Q: The target is a DUF1993 domain-containing protein: MTLSMYQASVPVFVRALENLTAVLKKGHAHAQAKGVDDAVLLQTRLIPDMLPLVKQVQIACDMACRGTARLAGVEPASFEDNEVTFEQIYDRIGRAVTYVKGFGAEQIDGSETRAIHLKMRSGELDYEGRAYLLEFVLPNVFFHCTTAYNILREAGTEIGKQDFIGRH

The starting design is a 64-residue minibinder: MTLYERIAAAYRAMTLEERVLFVETLEEIAPPELRRDPRILAVVYVEYQKRLRELMRRTGLPPR

This is the structural model for those sequences.
Amino acid sequence: MTLSMYQASVPVFVRALENLTAVLKKGHAHAQAKGVDDAVLLQTRLIPDMLPLVKQVQIACDMACRGTARLAGVEPASFEDNEVTFEQIYDRIGRAVTYVKGFGAEQIDGSETRAIHLKMRSGELDYEGRAYLLEFVLPNVFFHCTTAYNILREAGTEIGKQDFIGRH
Amino acid sequence: MTLYERIAAAYRAMTLEERVLFVETLEEIAPPELRRDPRILAVVYVEYQKRLRELMRRTGLPPR
Repeated sequence: MTLSMYQASVPVFVRALENLTAVLKKGHAHAQAKGVDDAVLLQTRLIPDMLPLVKQVQIACDMACRGTARLAGVEPASFEDNEVTFEQIYDRIGRAVTYVKGFGAEQIDGSETRAIHLKMRSGELDYEGRAYLLEFVLPNVFFHCTTAYNILREAGTEIGKQDFIGRH
Repeated sequence: MTLYERIAAAYRAMTLEERVLFVETLEEIAPPELRRDPRILAVVYVEYQKRLRELMRRTGLPPR
């Protein structure tokens, strides 16, 4: 029995994004108790030159969605980056989860050797599907989810590693 | 204590609202490639303090 490309992607992304929603809800509740506006918390950064909480969440969602679509050989959907409230952020994560869940094992499995070409602001990258998932997508999803977690925790939210990993 | 360490400590001491104003000031004054330079951050901090005092004066809130 081996780990499939599907098992290493879709359910992993869904869990990461659902756990992200859970920590965001705790951060939102803490900010509300302190009288901090949504926009203020969503624009909070860990360090001044890093991206704010809202962008961390948007990129985590985009990476999961684009990663899944490219493994399936499908042109990724595009989501506007226009959230200014936590309710809008929950909706965006929900849309990302729905999108990712729309891909089945029959579309993802076998993508290990699929050629994937990325055009990014920093240049162009070529991957095969296995390397794309393991070296680019998964690291990026968890990087941005973890950064969002750290922003919330540094801002005073009472969360720990178990909140990030989620329950079993 | 280095200039960077002083600015980092000041940033950590800011309220979330003050951090937003600081970052807005930073992004107005400094192009992305300079936003980690401690000398640029120090200039931004001075300008941020001016803007914070002006904001507090216009809203009638006491200075912090």

How does it sit?

A: All structures here, and all gains or losses in binding, are computed rather than measured. The binder gathers around a target loop. Its Y11, on helix 1, and F22, V23 and L26, on helix 2, surround target P48. Binder E27 and R36 form salt bridges with target R45 and D49. Earlier in helix 2, binder L16 meets target A155, R19 pairs with target E154, and E17 and V20 rest against target V40.

Q: In a binder loop, R35 grazes target D49, beside the R36 bridge. Is R35L+R36K tighter, looser or the same?

A: Looser, by prediction, with no reliable placement on the target. Lysine keeps the charge but may not reproduce arginine's reach and paired hydrogen bonds. R35L could also contribute.

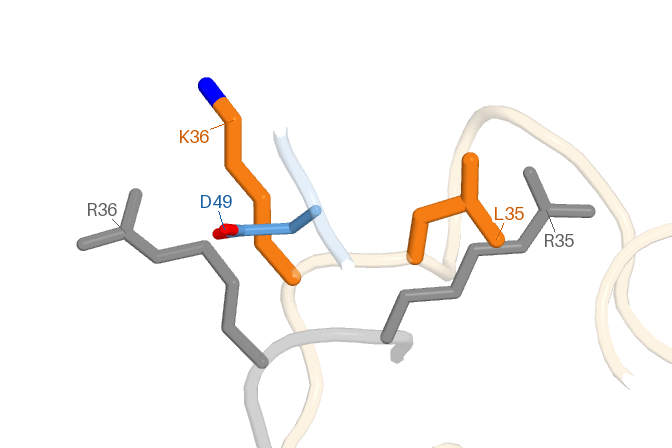
R35L+R36K is shown with old side chains gray, new ones orange and target D49 blue. Here and below, any dashes link polar atoms that lie close in one sampled model; a bond that most other predictions lack is treated as absent in the text.

Q: What's the verdict on E17L+R36L, at the contacts with target V40 and D49?

A: Unfavourable, with weaker predicted binding. The new contacts are uncertain, but leucine cannot form a salt bridge, which probably accounts for some of the loss.

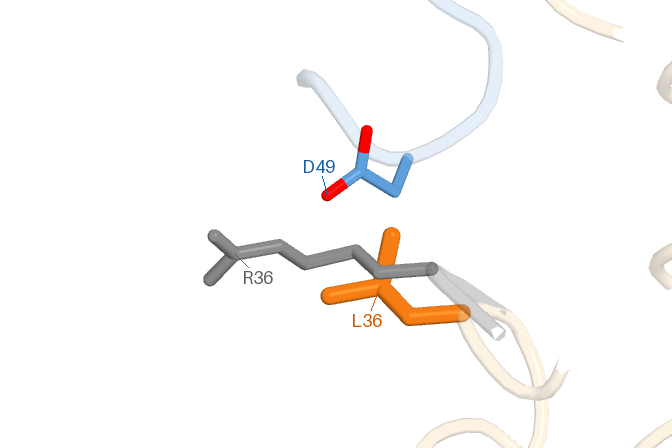
R36L is shown beside target D49.

Q: Y11 hydrogen-bonds to the backbone of target R45 and lies against target L46, I47 and P48, while R19 pairs with target E154. Does Y11A+R19P improve recognition?

A: No, predicted recognition worsens sharply, and no dependable complex emerges. Alanine removes the ring and hydroxyl, while proline removes a charge and may distort helix 2. Either could be responsible.

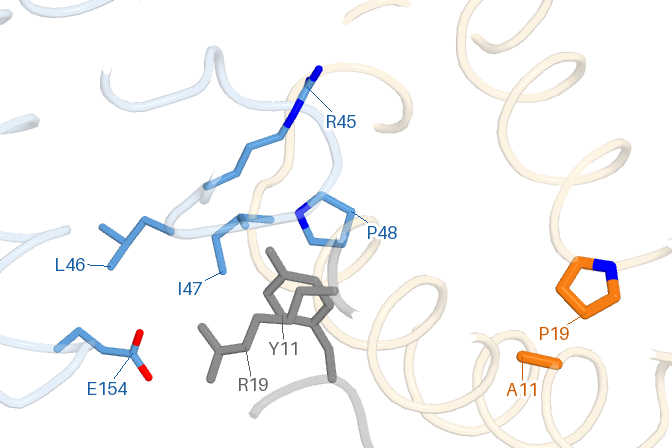
Y11A+R19P is overlaid on the baseline pose, with target R45 to P48 and E154.

Q: F22 and L26 both touch target P48. Does F22N+L26R weaken the interaction?

A: Yes, it is predicted to weaken greatly, leaving the binder's position unresolved. Polar side chains likely make a poor cover for proline's nonpolar ring.

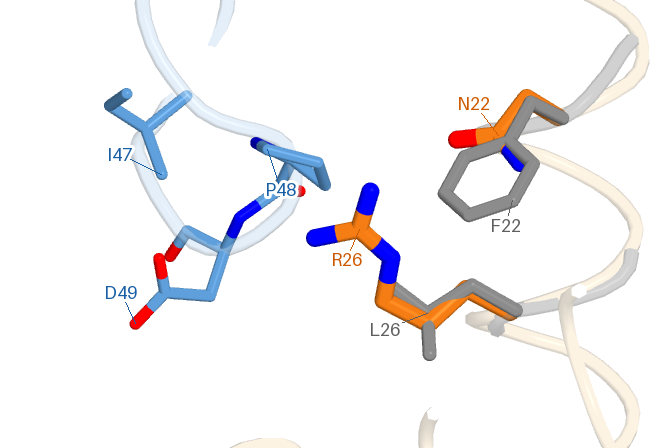
F22N+L26R is overlaid on the baseline pose, near target I47, P48 and D49.

Q: What verdict would you give Y11E alone, replacing the ring that lies along the target loop?

A: Very unfavourable; modelled binding falls steeply. No trustworthy arrangement remains, but this single mutation suggests the tyrosine itself matters. Glutamate offers neither its broad surface nor its hydrogen-bond donor.

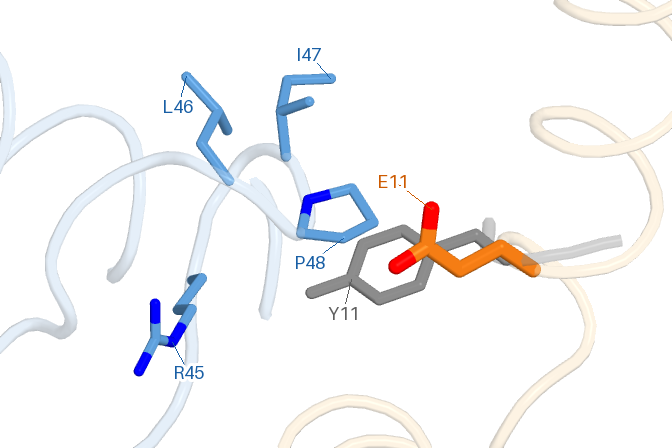
Y11E is overlaid on the baseline pose, alongside target R45 to P48.

Q: V23 nestles against target R45 and P48. V23R: good idea or bad idea?

A: Bad idea; predicted binding drops heavily. The geometry is unclear, though a long, positive side chain could crowd this spot and repel target R45.

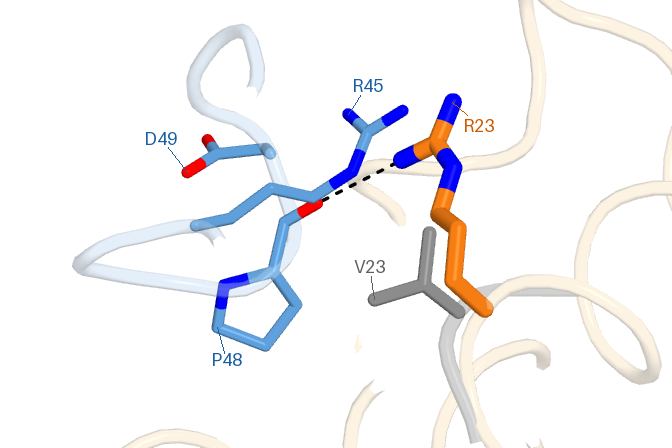
V23R is shown with target R45, P48 and D49.

Q: F22M+E27N changes a ring on target P48 and the acid paired with target R45. Tighter, looser or the same?

A: Looser in the prediction, without a settled binding mode. Neutral asparagine gives up the salt bridge, and methionine may cover the proline less well. Their shares cannot be separated.

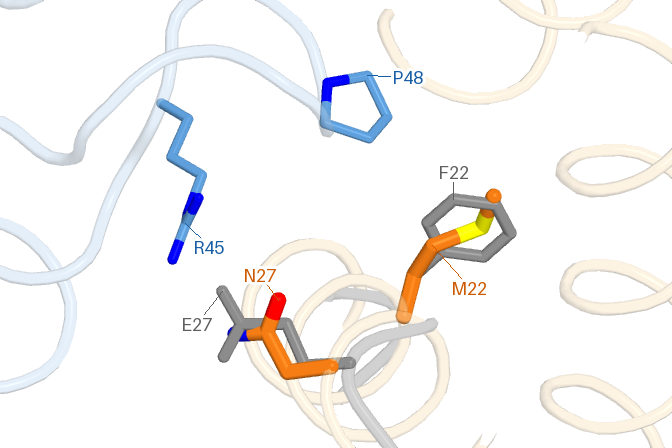
F22M+E27N is shown near target R45 and P48.

Q: What's the verdict on E27W, changing only that partner of target R45?

A: Unfavourable, with weaker binding expected. Where the tryptophan lands is uncertain, but both neutral replacements appear in weaker mutants, suggesting that the negative charge is useful.

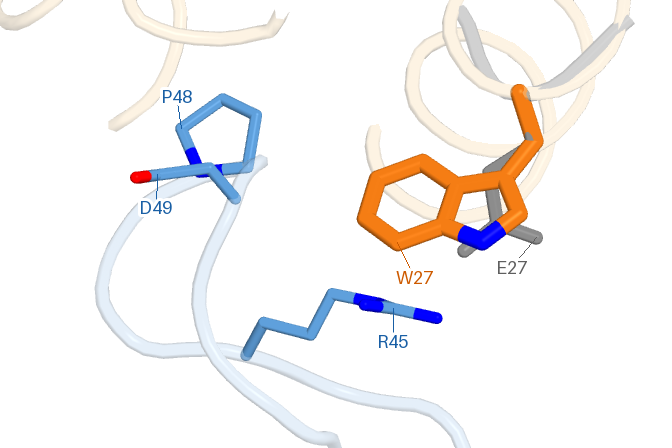
E27W is shown with target R45, P48 and D49.

Q: Does V23L+R36L improve recognition? It alters the valine against target R45 and P48, and the bridge to target D49.

A: No, computed recognition is much worse, with no clear docking. The bridge is necessarily lost, and position 23 may have little room for anything larger than valine.

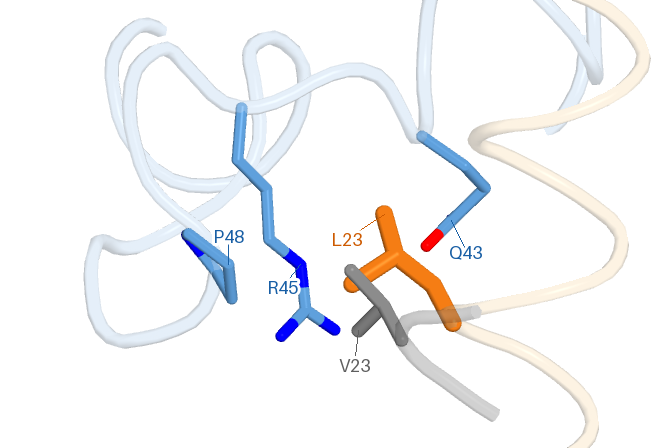
V23L is shown among target Q43, R45 and P48.

Q: Does A8I+V46P weaken the interaction?

A: Neither A8, on helix 1, nor V46, on the binder's helix 3, touches the target consistently. Yet yes, the predicted interaction weakens greatly, and the complex is poorly defined. Proline may disrupt helix 3, though an effect of A8I cannot be excluded.

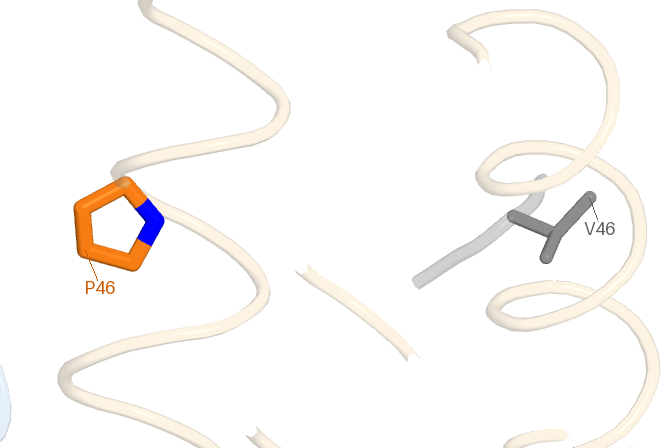
V46P is overlaid on the baseline pose, with no target residue close enough to draw.

Q: What verdict would you give Y4I?

A: Y4, on helix 1, only brushes target I47. The verdict is favourable; predicted binding goes up, and this mutant replaces the starting design as the baseline. I4 makes no lasting target contact, so the contacts do not explain the gain.

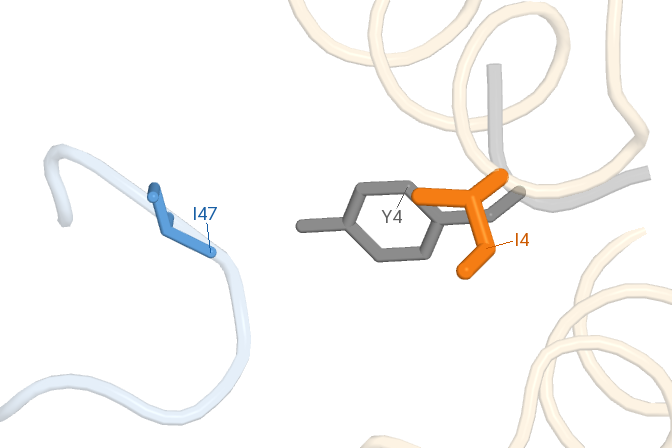
Y4I is shown near target I47.

Q: L26 covers target P48 and E27 pairs with target R45. L26E+E27D: good idea or bad?

A: Bad; modelled binding falls far below the new baseline, with no convincing fit. Like the earlier arginine, glutamate at 26 puts charge where a nonpolar group seems preferred. Aspartate at 27 may also be too short for the bridge.

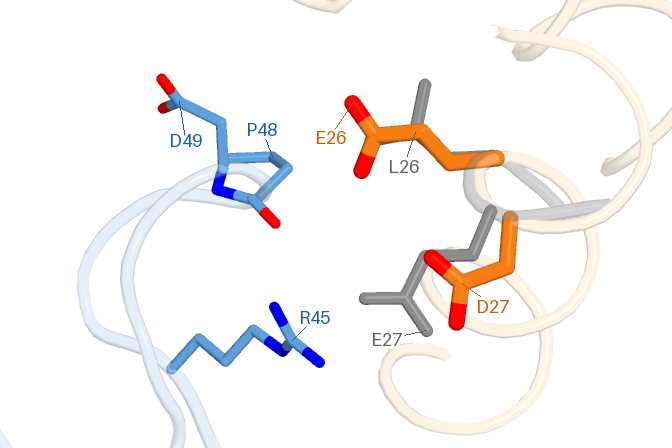
L26E+E27D is overlaid on the baseline pose, with target R45, P48 and D49.

Q: And R12H+V20L: tighter, looser or the same?

A: In the baseline, R12 on helix 1 has no regular target partner, and V20 touches target V40 and Q43. The prediction is tighter, so both mutations are kept. H12 hydrogen-bonds to the backbone of target L46, while L20 retains valine's neighbours. The new bond, fuller packing by leucine, or both could explain it.

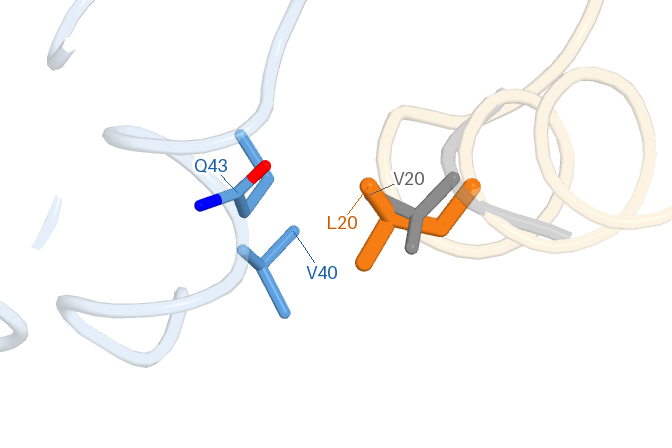
V20L is shown beside target V40 and Q43.

Q: What's the verdict on A8M, where alanine makes no consistent target contact?

A: Favourable: computed binding improves, and M8 joins the baseline. It reaches target I47 and P48, so its flexible, nonpolar chain probably extends the hydrophobic patch. Position 8 evidently has room for at least this larger residue.

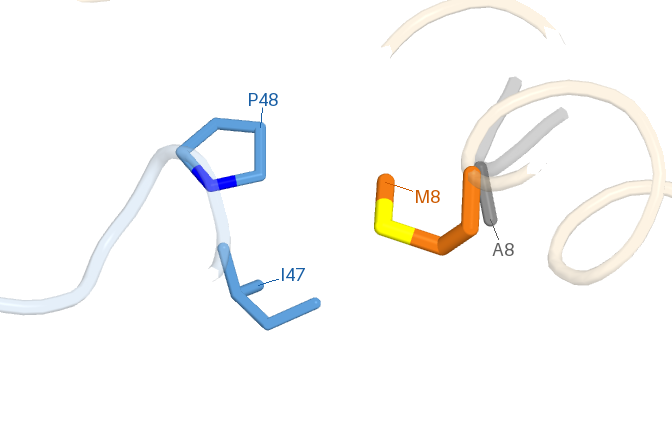
A8M is shown with target I47 and P48.

Q: Does R19H+V23I improve recognition?

A: Beforehand, R19 bridges to target E154 and V23 leans on target R45. No, predicted recognition worsens greatly, and the new contacts cannot be assigned. Histidine is shorter than arginine and mostly neutral, so likely loses the bridge. Isoleucine may crowd position 23, as suspected for leucine and arginine.

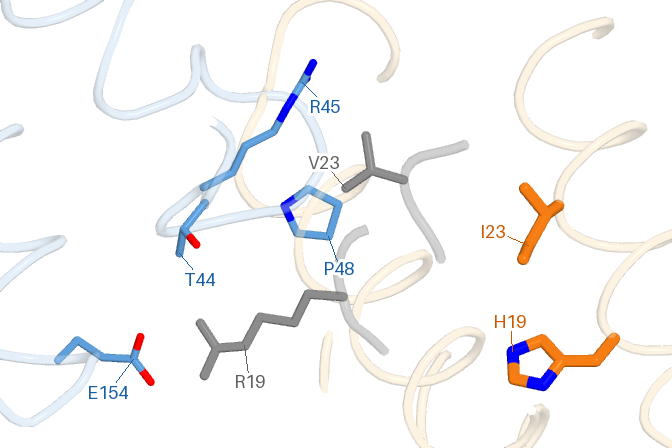
R19H+V23I is overlaid on the baseline pose, with target T44, R45, P48 and E154.

Q: E17 rests on target V40. Does E17L alone weaken the interaction?

A: Yes, the modelled interaction weakens. L17 only skims target V40, so a nonpolar neighbour does not guarantee that leucine helps. Glutamate's unbranched stem may fit better while its charge stays in water.

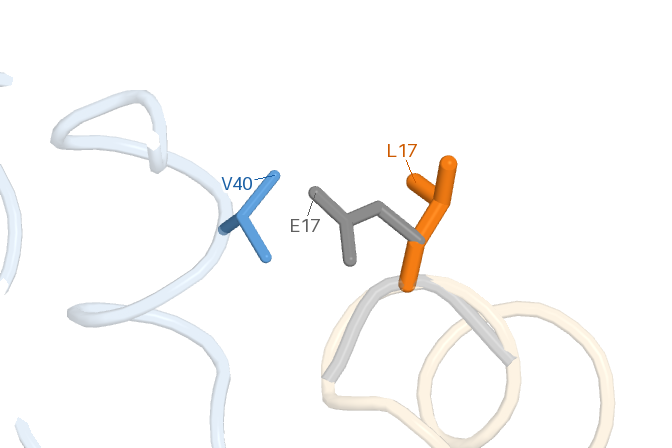
E17L is shown beside target V40.

Q: What verdict would you give I4Y+L55Q?

A: Neither I4 nor L55, on helix 3, has a persistent target contact. The verdict is favourable; predicted binding rises, and both mutations are kept. The restored Y4 grazes target I47, and Q55 makes no regular contact, leaving the gain unexplained. Since removing Y4 helps in the starting design, L55Q or the changed surroundings may matter, but neither mutation is tested alone here.

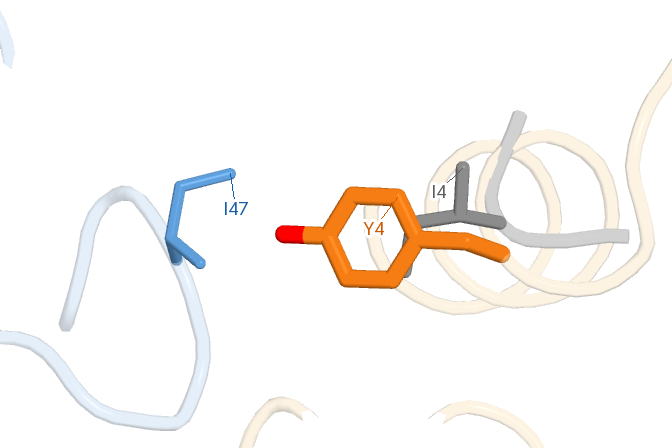
I4Y is shown near target I47.

Q: Which design is best overall?

A: The one carrying A8M+R12H+V20L+L55Q: MTLYERIMAAYHAMTLEERLLFVETLEEIAPPELRRDPRILAVVYVEYQKRLREQMRRTGLPPR

Its predicted binding is far better than the starting design's, and its interface is modelled with confidence.

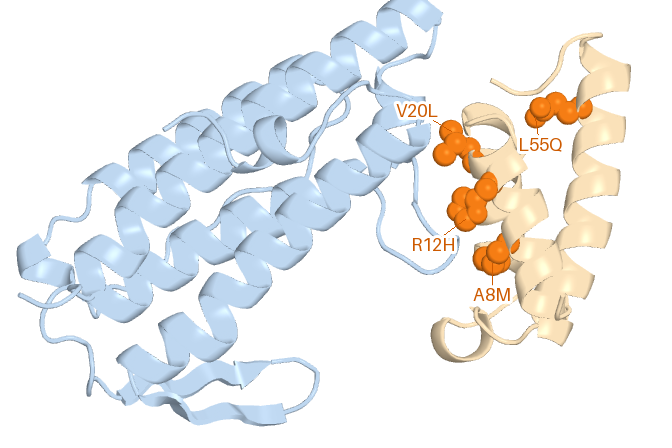
The final complex shows the target in pale blue and the binder in pale orange, with side chains that differ from the start as orange spheres.

Q: What does this target want from a binder?

A: The predictions favour a nonpolar cover over target I47 and P48: flexible M8, aromatic Y11 and F22, compact V23 and aliphatic L26. Binder Y11 and H12 add hydrogen bonds to that loop's backbone. Around it, they favour long, complementary charges, with E27 for target R45, R36 for target D49 and R19 for target E154. Binder L16, E17 and L20 complete the surface against target A155, V40 and Q43, respectively.

They disfavour charge in the cover over target P48, extra bulk at 23, leucine at 17, shortened or neutralised salt-bridge partners, and proline within helices. Several of those lessons rest on paired mutations; the most direct evidence supports M8, Y11, E17, V23 and E27.